The site on ThiS, a thiamine biosynthesis protein from Burkholderiales, poses a mixed chemical problem. Nonpolar side chains lie among charged ones and stretches of loop backbone, so a binder must cover the oily patches without stranding polar groups away from water. The binder here is a nanobody. All structures and outcomes are computed predictions, with no experiment to confirm them.

Target sequence: MSPDFLTIHTDRGPLRLPVGSTLADAVGLLLQAAPDAATVATAVNGEFVARSARADHALHDGDTVLCFSPITGG

Starting nanobody: EVQLVESGGGVVQPGGSLRLSCAASGFTLSNYFMYWYRQAAGIERELIASIHISGHIEYVDSVKGRFTISRDNSENTMYLQMNSLRAEDTGLYYCAKLDVDLSGWYSDFDMTFYWGQGTLVTVSS

Predicted complex (target, then binder):
Amino acid sequence: MSPDFLTIHTDRGPLRLPVGSTLADAVGLLLQAAPDAATVATAVNGEFVARSARADHALHDGDTVLCFSPITGG
Amino acid sequence: EVQLVESGGGVVQPGGSLRLSCAASGFTLSNYFMYWYRQAAGIERELIASIHISGHIEYVDSVKGRFTISRDNSENTMYLQMNSLRAEDTGLYYCAKLDVDLSGWYSDFDMTFYWGQGTLVTVSS
Repeated sequence: MSPDFLTIHTDRGPLRLPVGSTLADAVGLLLQAAPDAATVATAVNGEFVARSARADHALHDGDTVLCFSPITGG
Repeated sequence: EVQLVESGGGVVQPGGSLRLSCAASGFTLSNYFMYWYRQAAGIERELIASIHISGHIEYVDSVKGRFTISRDNSENTMYLQMNSLRAEDTGLYYCAKLDVDLSGWYSDFDMTFYWGQGTLVTVSS
């Protein structure tokens, strides 16, 4: 029996995650593709979620997760 | 090279305990979703526990309260403490790393597991 998966929608397309994943899990995967993302801000379904709240923010199938880089030029 | 090496399996009586280890090399264990699976003879592998990138932990109902997953990031090792073992827990226990190919970013057909070799647990009276 495989784990169940949910799908979230990001600005780079859909991302499949195990059911029970949190925003911290999603950001962890996204950072592997963009390692300078310690400074990103995140929003779920149009609501900003503070970095300190990511680990407790459960994701659900169909959620929209947007990551914003507040630092330009880095 | 990515490697997962399970150890700690053995023969125990019902009600006994075992601690399994999954030593990882070639990657940082805490950067990935990690899992314990088991496989009894003649059936497909069964998920039993997971530890997420964030440290969040999930168990299937049949092992809740009896098994505890953990990881030691300084040793790059995941553990499964198994207590109150039952005959139905007999099987080959695998640790697994969830491979995600982010080059496609959104292909759920590319989500696969990298498996260890397994460690055998036998619970018999």

Numbering runs sequentially along each chain, not by an antibody scheme. At the start, the nanobody's CDR1 and CDR2 loops gather around target D25, CDR3 reaches from target P3 and F5 to L29, and the framework meets target M1. Each round makes replacements in the parent, the best nanobody so far.

Q: Binder M111, in CDR3, rests against target F5 and R16. What does M111P do?

A: It ranks far higher and becomes the parent. Proline keeps both contacts, while binder D110 gains a salt bridge to target R16 and binder N31 settles against target Q32. Proline restricts the backbone, so it may hold the loop in a shape that suits these target strands.

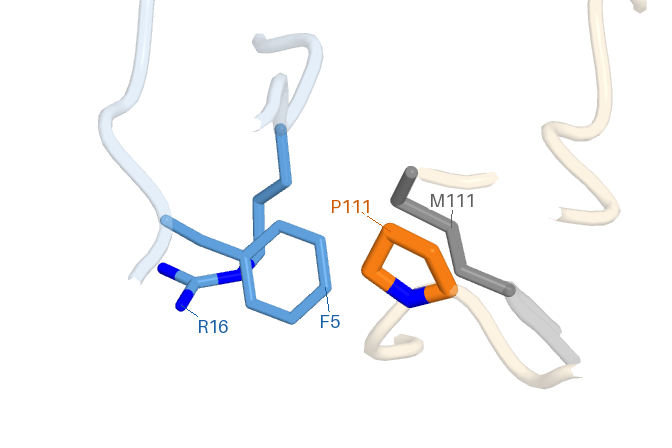
M111P beside target F5 and R16, with the old side chain gray, the new one orange and target residues blue. The close-ups each come from a single predicted structure, whose polar contacts are dashed; a bond that most other predictions lack is treated as absent in the text.

Q: Binder D110 pairs with target R16, and P111 lies against target F5 and R16. How do D110E and P111E fare together?

A: The variant ranks lower. Neither glutamate holds a steady contact, although binder Y106 now touches target R16. Extra negative charge near an arginine apparently cannot substitute for a well-placed loop.

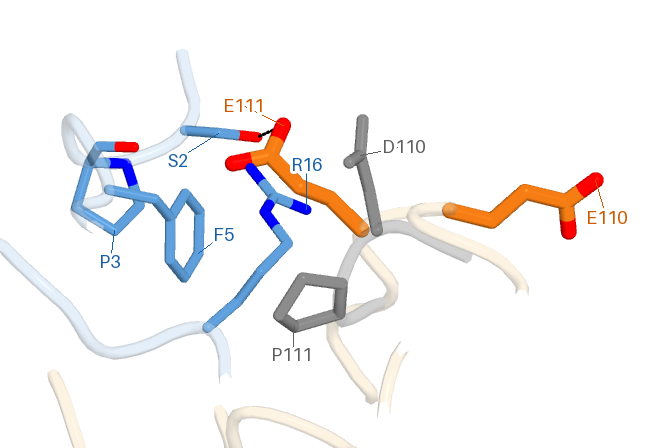
D110E and P111E with target S2, P3, F5 and R16.

Q: In CDR3, V100 touches target L29 and D110 supplies the salt bridge. What follows from V100I with D110P?

A: The pair is predicted to be tolerated, with no gain, and the parent stays. Isoleucine still meets L29, while proline only grazes target R16. Binder D108 gains a backbone hydrogen bond with R16, which may offset the lost salt bridge.

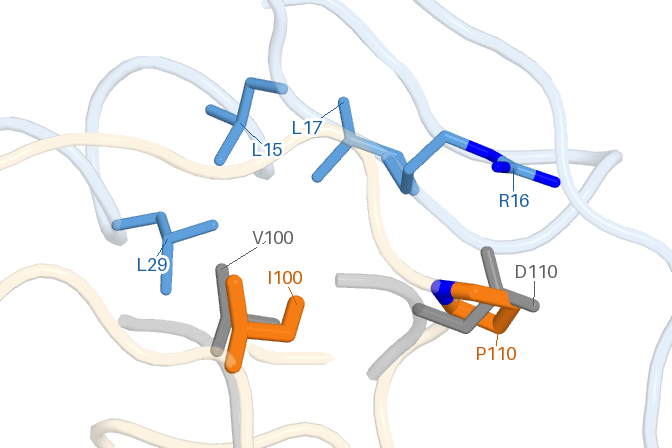
V100I and D110P with target L15, R16, L17 and L29.

Q: Y35 in CDR1 brushes target P3 and P18, and G104 in CDR3 grazes target R12. How does Y35F with G104D compare?

A: It ranks worse than the parent. Phenylalanine rests on P3, aspartate finds no lasting partner, and binder L102 leaves target L29. Losing either the tyrosine hydroxyl or glycine's flexibility could be responsible.

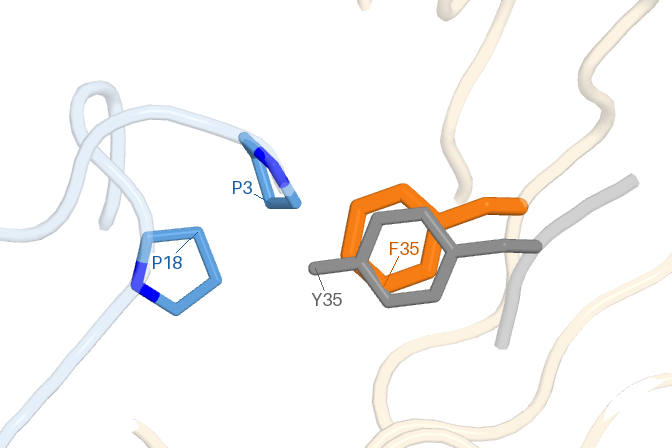
Y35F beside target P3 and P18.

Q: What happens when G104K alone replaces that glycine at the edge of target R12?

A: The replacement is predicted to be damaging. Lysine makes no stable contact. Binder F109 moves onto target F5 and R16, while binder D110 and P111 both lose R16. This rearrangement suggests that glycine permits a loop shape that larger residues disturb.

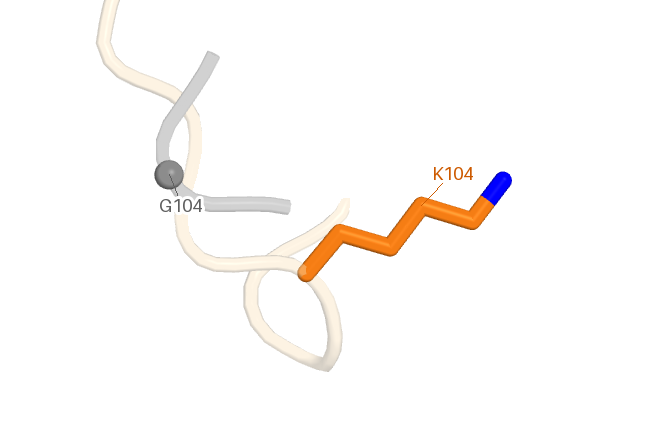
G104K, with the old binder laid onto the new pose and no target residue near enough to draw.

Q: L102 in CDR3 sits against target L29 and Q32. What is the effect of L102Y?

A: The design ranks lower. Tyrosine keeps both contacts and adds a hydrogen bond to Q32, but binder V100 loses L29. The larger ring may displace its neighbor, costing more than the new bond returns.

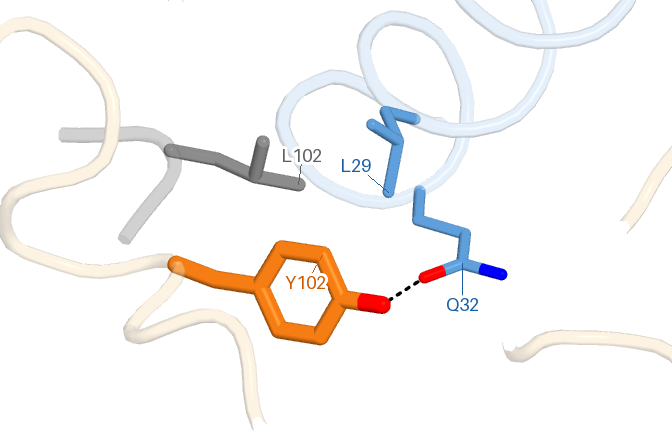
L102Y beside target L29 and Q32.

Q: L98 in CDR3 touches target F5 and P18, while L102 meets target L29 and Q32. Where does L98I with L102D rank?

A: It ranks far worse. No reliable pose emerges, so new contacts cannot be read. Branching closer to the backbone at 98 might spoil the fit, and a carboxylate at 102 would suit a leucine partner poorly, but the two effects are not separated.

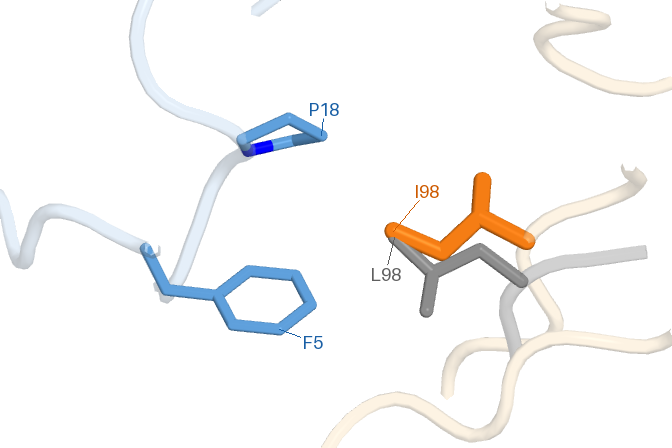
L98I beside target F5 and P18.

Q: F113, late in CDR3, lies on target P3. What does F113L change?

A: The rank is about the same, and the parent is kept. Leucine also reaches P3, suggesting that this contact does not need an aromatic ring.

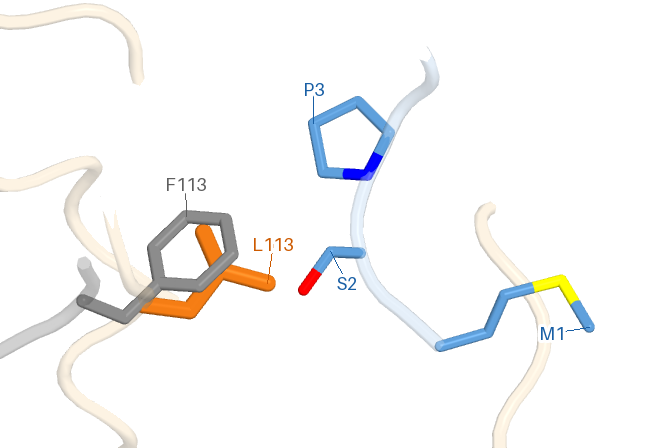
F113L with target M1, S2 and P3.

Q: F33 in CDR1 contacts target P18, S21 and D25. How does the same exchange, F33L, fare here?

A: It is predicted to destabilize the complex greatly, and the nanobody can no longer be placed with confidence. The broad, flat ring probably fills a space between these target residues that leucine cannot span.

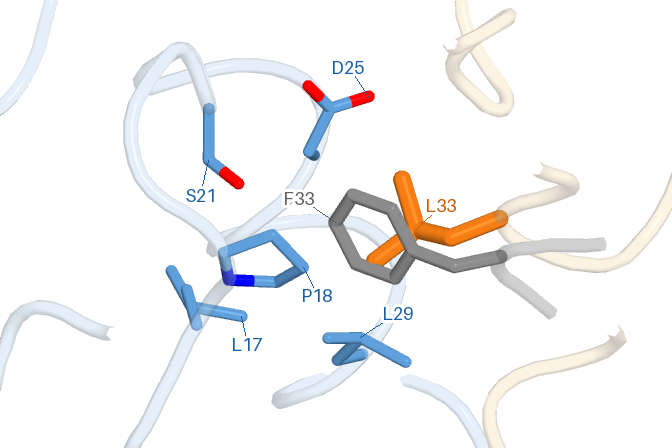
F33L among target L17, P18, S21, D25 and L29.

Q: Binder L102 covers target L29 and Q32, and D110 pairs with target R16. What comes of L102E with D110Q?

A: This combination ranks worse. Neither new side chain stays in touch with the target, and binder P111 loses R16. Giving up both a nonpolar contact and a charge pair is the likely cost.

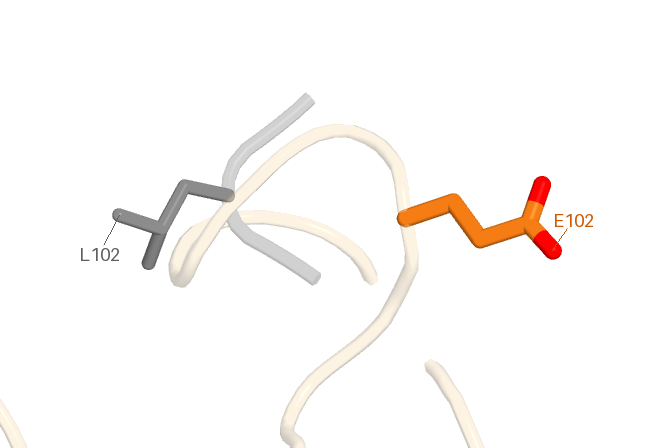
L102E, with the old binder overlaid on the new pose and no target residue close enough to show.

Q: Binder Y32, in CDR1, only skims target Q32. What if Y32H accompanies L102E, again replacing the leucine on target L29 and Q32?

A: The pair is predicted to be damaging. Histidine has no steady partner. Glutamate forms a salt bridge with target R12 and touches target A33, but binder V100 loses target L29 and binder P111 loses target R16. The new charge pair may draw CDR3 away from its other contacts.

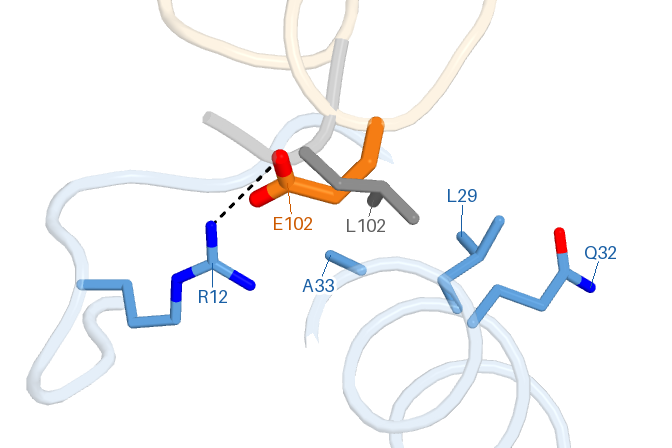
L102E with target R12, L29, Q32 and A33.

Q: S54 in CDR2 hydrogen-bonds to target D25 through both backbone and side chain, and G104 lightly touches target R12. How do S54R and G104W fare?

A: Together they rank far lower, with a pose too uncertain to interpret. Both put bulk where a small residue sits, so crowding at either position is plausible, as is a penalty for losing the serine hydroxyl.

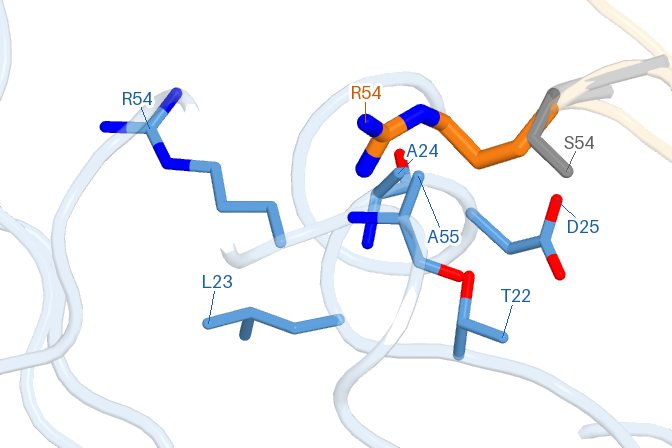
Binder S54R, laid onto the parent's pose, with target residues including T22, L23, A24 and D25.

Q: H56 in CDR2 has no steady target contact, and F113 lies on target P3. What results from H56K with F113L?

A: The variant ranks higher, and both replacements pass into the new parent. Lysine hydrogen-bonds to the backbone of target G20, while leucine keeps P3. Because F113L alone makes little difference on the same parent, the gain probably comes from lysine, whose long side chain can reach a backbone carbonyl.

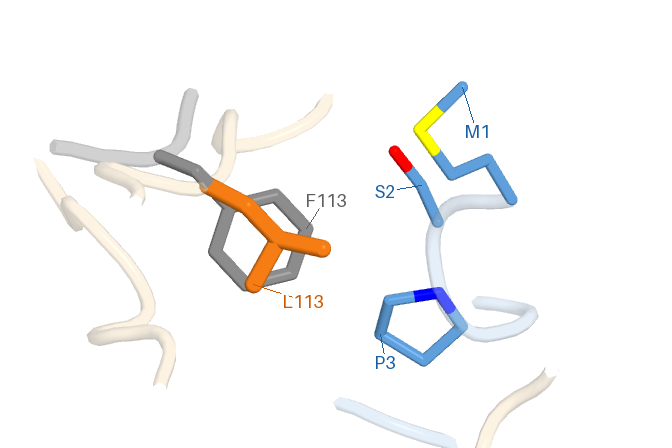
F113L, made alongside H56K, with target M1, S2 and P3.

Q: H52 in CDR2 touches and hydrogen-bonds to target D25, while V100 now just grazes target L15. What do H52F and V100I do?

A: They are predicted to be advantageous, and both carry forward. Phenylalanine gives up the hydrogen bond but spreads over target G20, S21 and D25. Isoleucine reaches target L29, and binder F33 gains target L17, although binder L102 loses target A33. Fuller packing is a reasonable explanation, but neither replacement can take the credit alone.

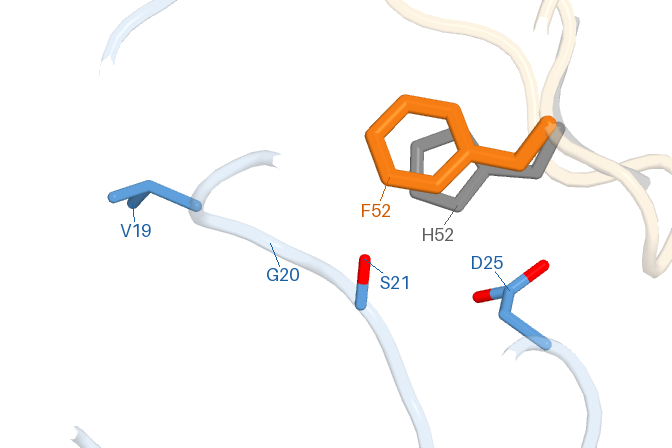
H52F with target V19, G20, S21 and D25.

Q: Binder S54 touches target A24 and bonds to target D25, while D110 touches target F5 and pairs with target R16. How does S54R with D110Y compare?

A: It ranks below the parent. Arginine lies against A24 and D25 and keeps the backbone hydrogen bond, but the side-chain bond disappears. Tyrosine contacts F5 and R16 without a salt bridge. Added bulk seems a poor exchange for these polar interactions.

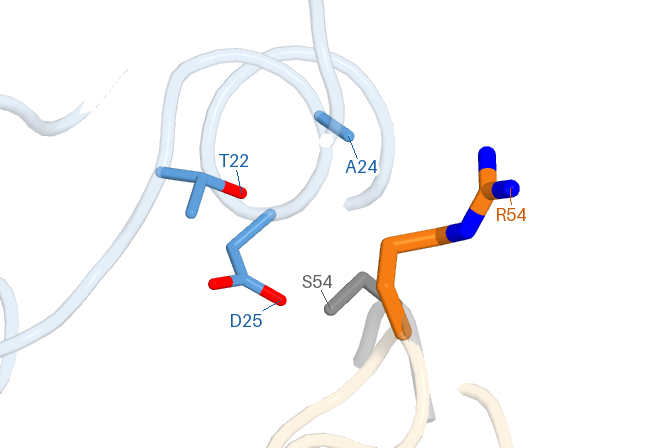
S54R beside target T22, A24 and D25.

Q: In CDR3, I100 meets target L29 and W105 leans on target R12. What follows from I100L with W105A?

A: The ranking hardly moves, so the parent stays. Leucine keeps L29, alanine has no lasting contact, and binder L102 gains target L30. The tryptophan may contribute little here, or the added leucine packing may compensate for it.

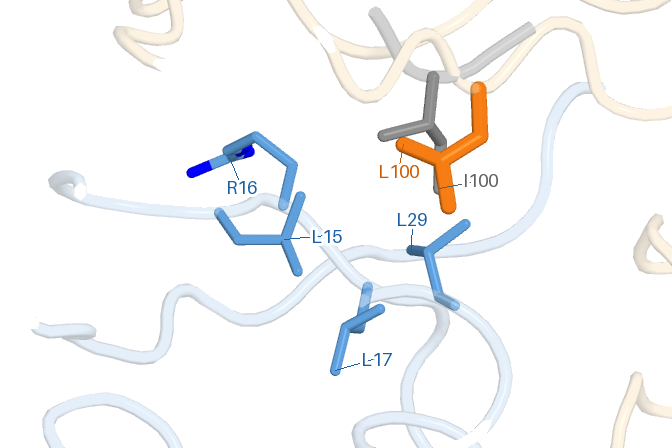
I100L with target L15, R16, L17 and L29.

Q: Binder F52 covers target G20, S21 and D25, and P111 rests on target F5 and R16. What is the effect of F52D with P111I?

A: The pair is predicted to be severely damaging and yields no trustworthy pose. Aspartate may repel target D25, and isoleucine may relax the loop that proline constrains, but their shares are unknown.

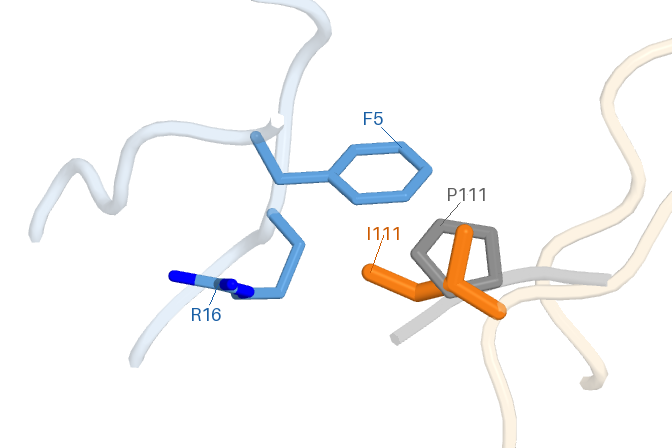
P111I, laid onto the parent's pose, beside target F5 and R16.

The best design overall carries H52F, H56K, V100I, M111P and F113L. It ranks far higher than the start, and its interface is predicted with confidence.

Final nanobody: EVQLVESGGGVVQPGGSLRLSCAASGFTLSNYFMYWYRQAAGIERELIASIFISGKIEYVDSVKGRFTISRDNSENTMYLQMNSLRAEDTGLYYCAKLDIDLSGWYSDFDPTLYWGQGTLVTVSS

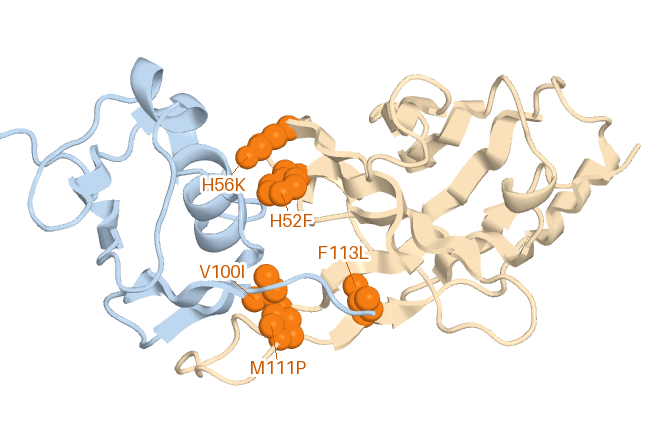
The whole final complex, with the target pale blue, the binder pale orange and side chains that differ from the start as orange spheres.

The predictions favor a binder that surrounds target D25 with both packing and hydrogen bonds. That means an aromatic ring at binder position 33 and, on evidence from paired replacements, phenylalanine at 52, a small hydroxyl side chain at 54 and lysine at 56 to reach the backbone of target G20. Target L29 is best served by aliphatic side chains at binder 100 and 102. Around target F5 and R16, the favored arrangement has leucine at binder 98 and, most clearly, proline at 111. Aspartate at 110 supplies a salt bridge, though one tolerated variant does without it.

There appears to be latitude at binder 113, at 105 and among aliphatic residues at 100. The predictions disfavor shrinking the ring at 33 to leucine, replacing the glycine at 104 with a charged or bulky residue, and putting tyrosine or an acid at 102. An acid at 52 or arginine at 54 is also suspect. A new hydrogen bond or salt bridge looks worthwhile mainly when the surrounding packing survives.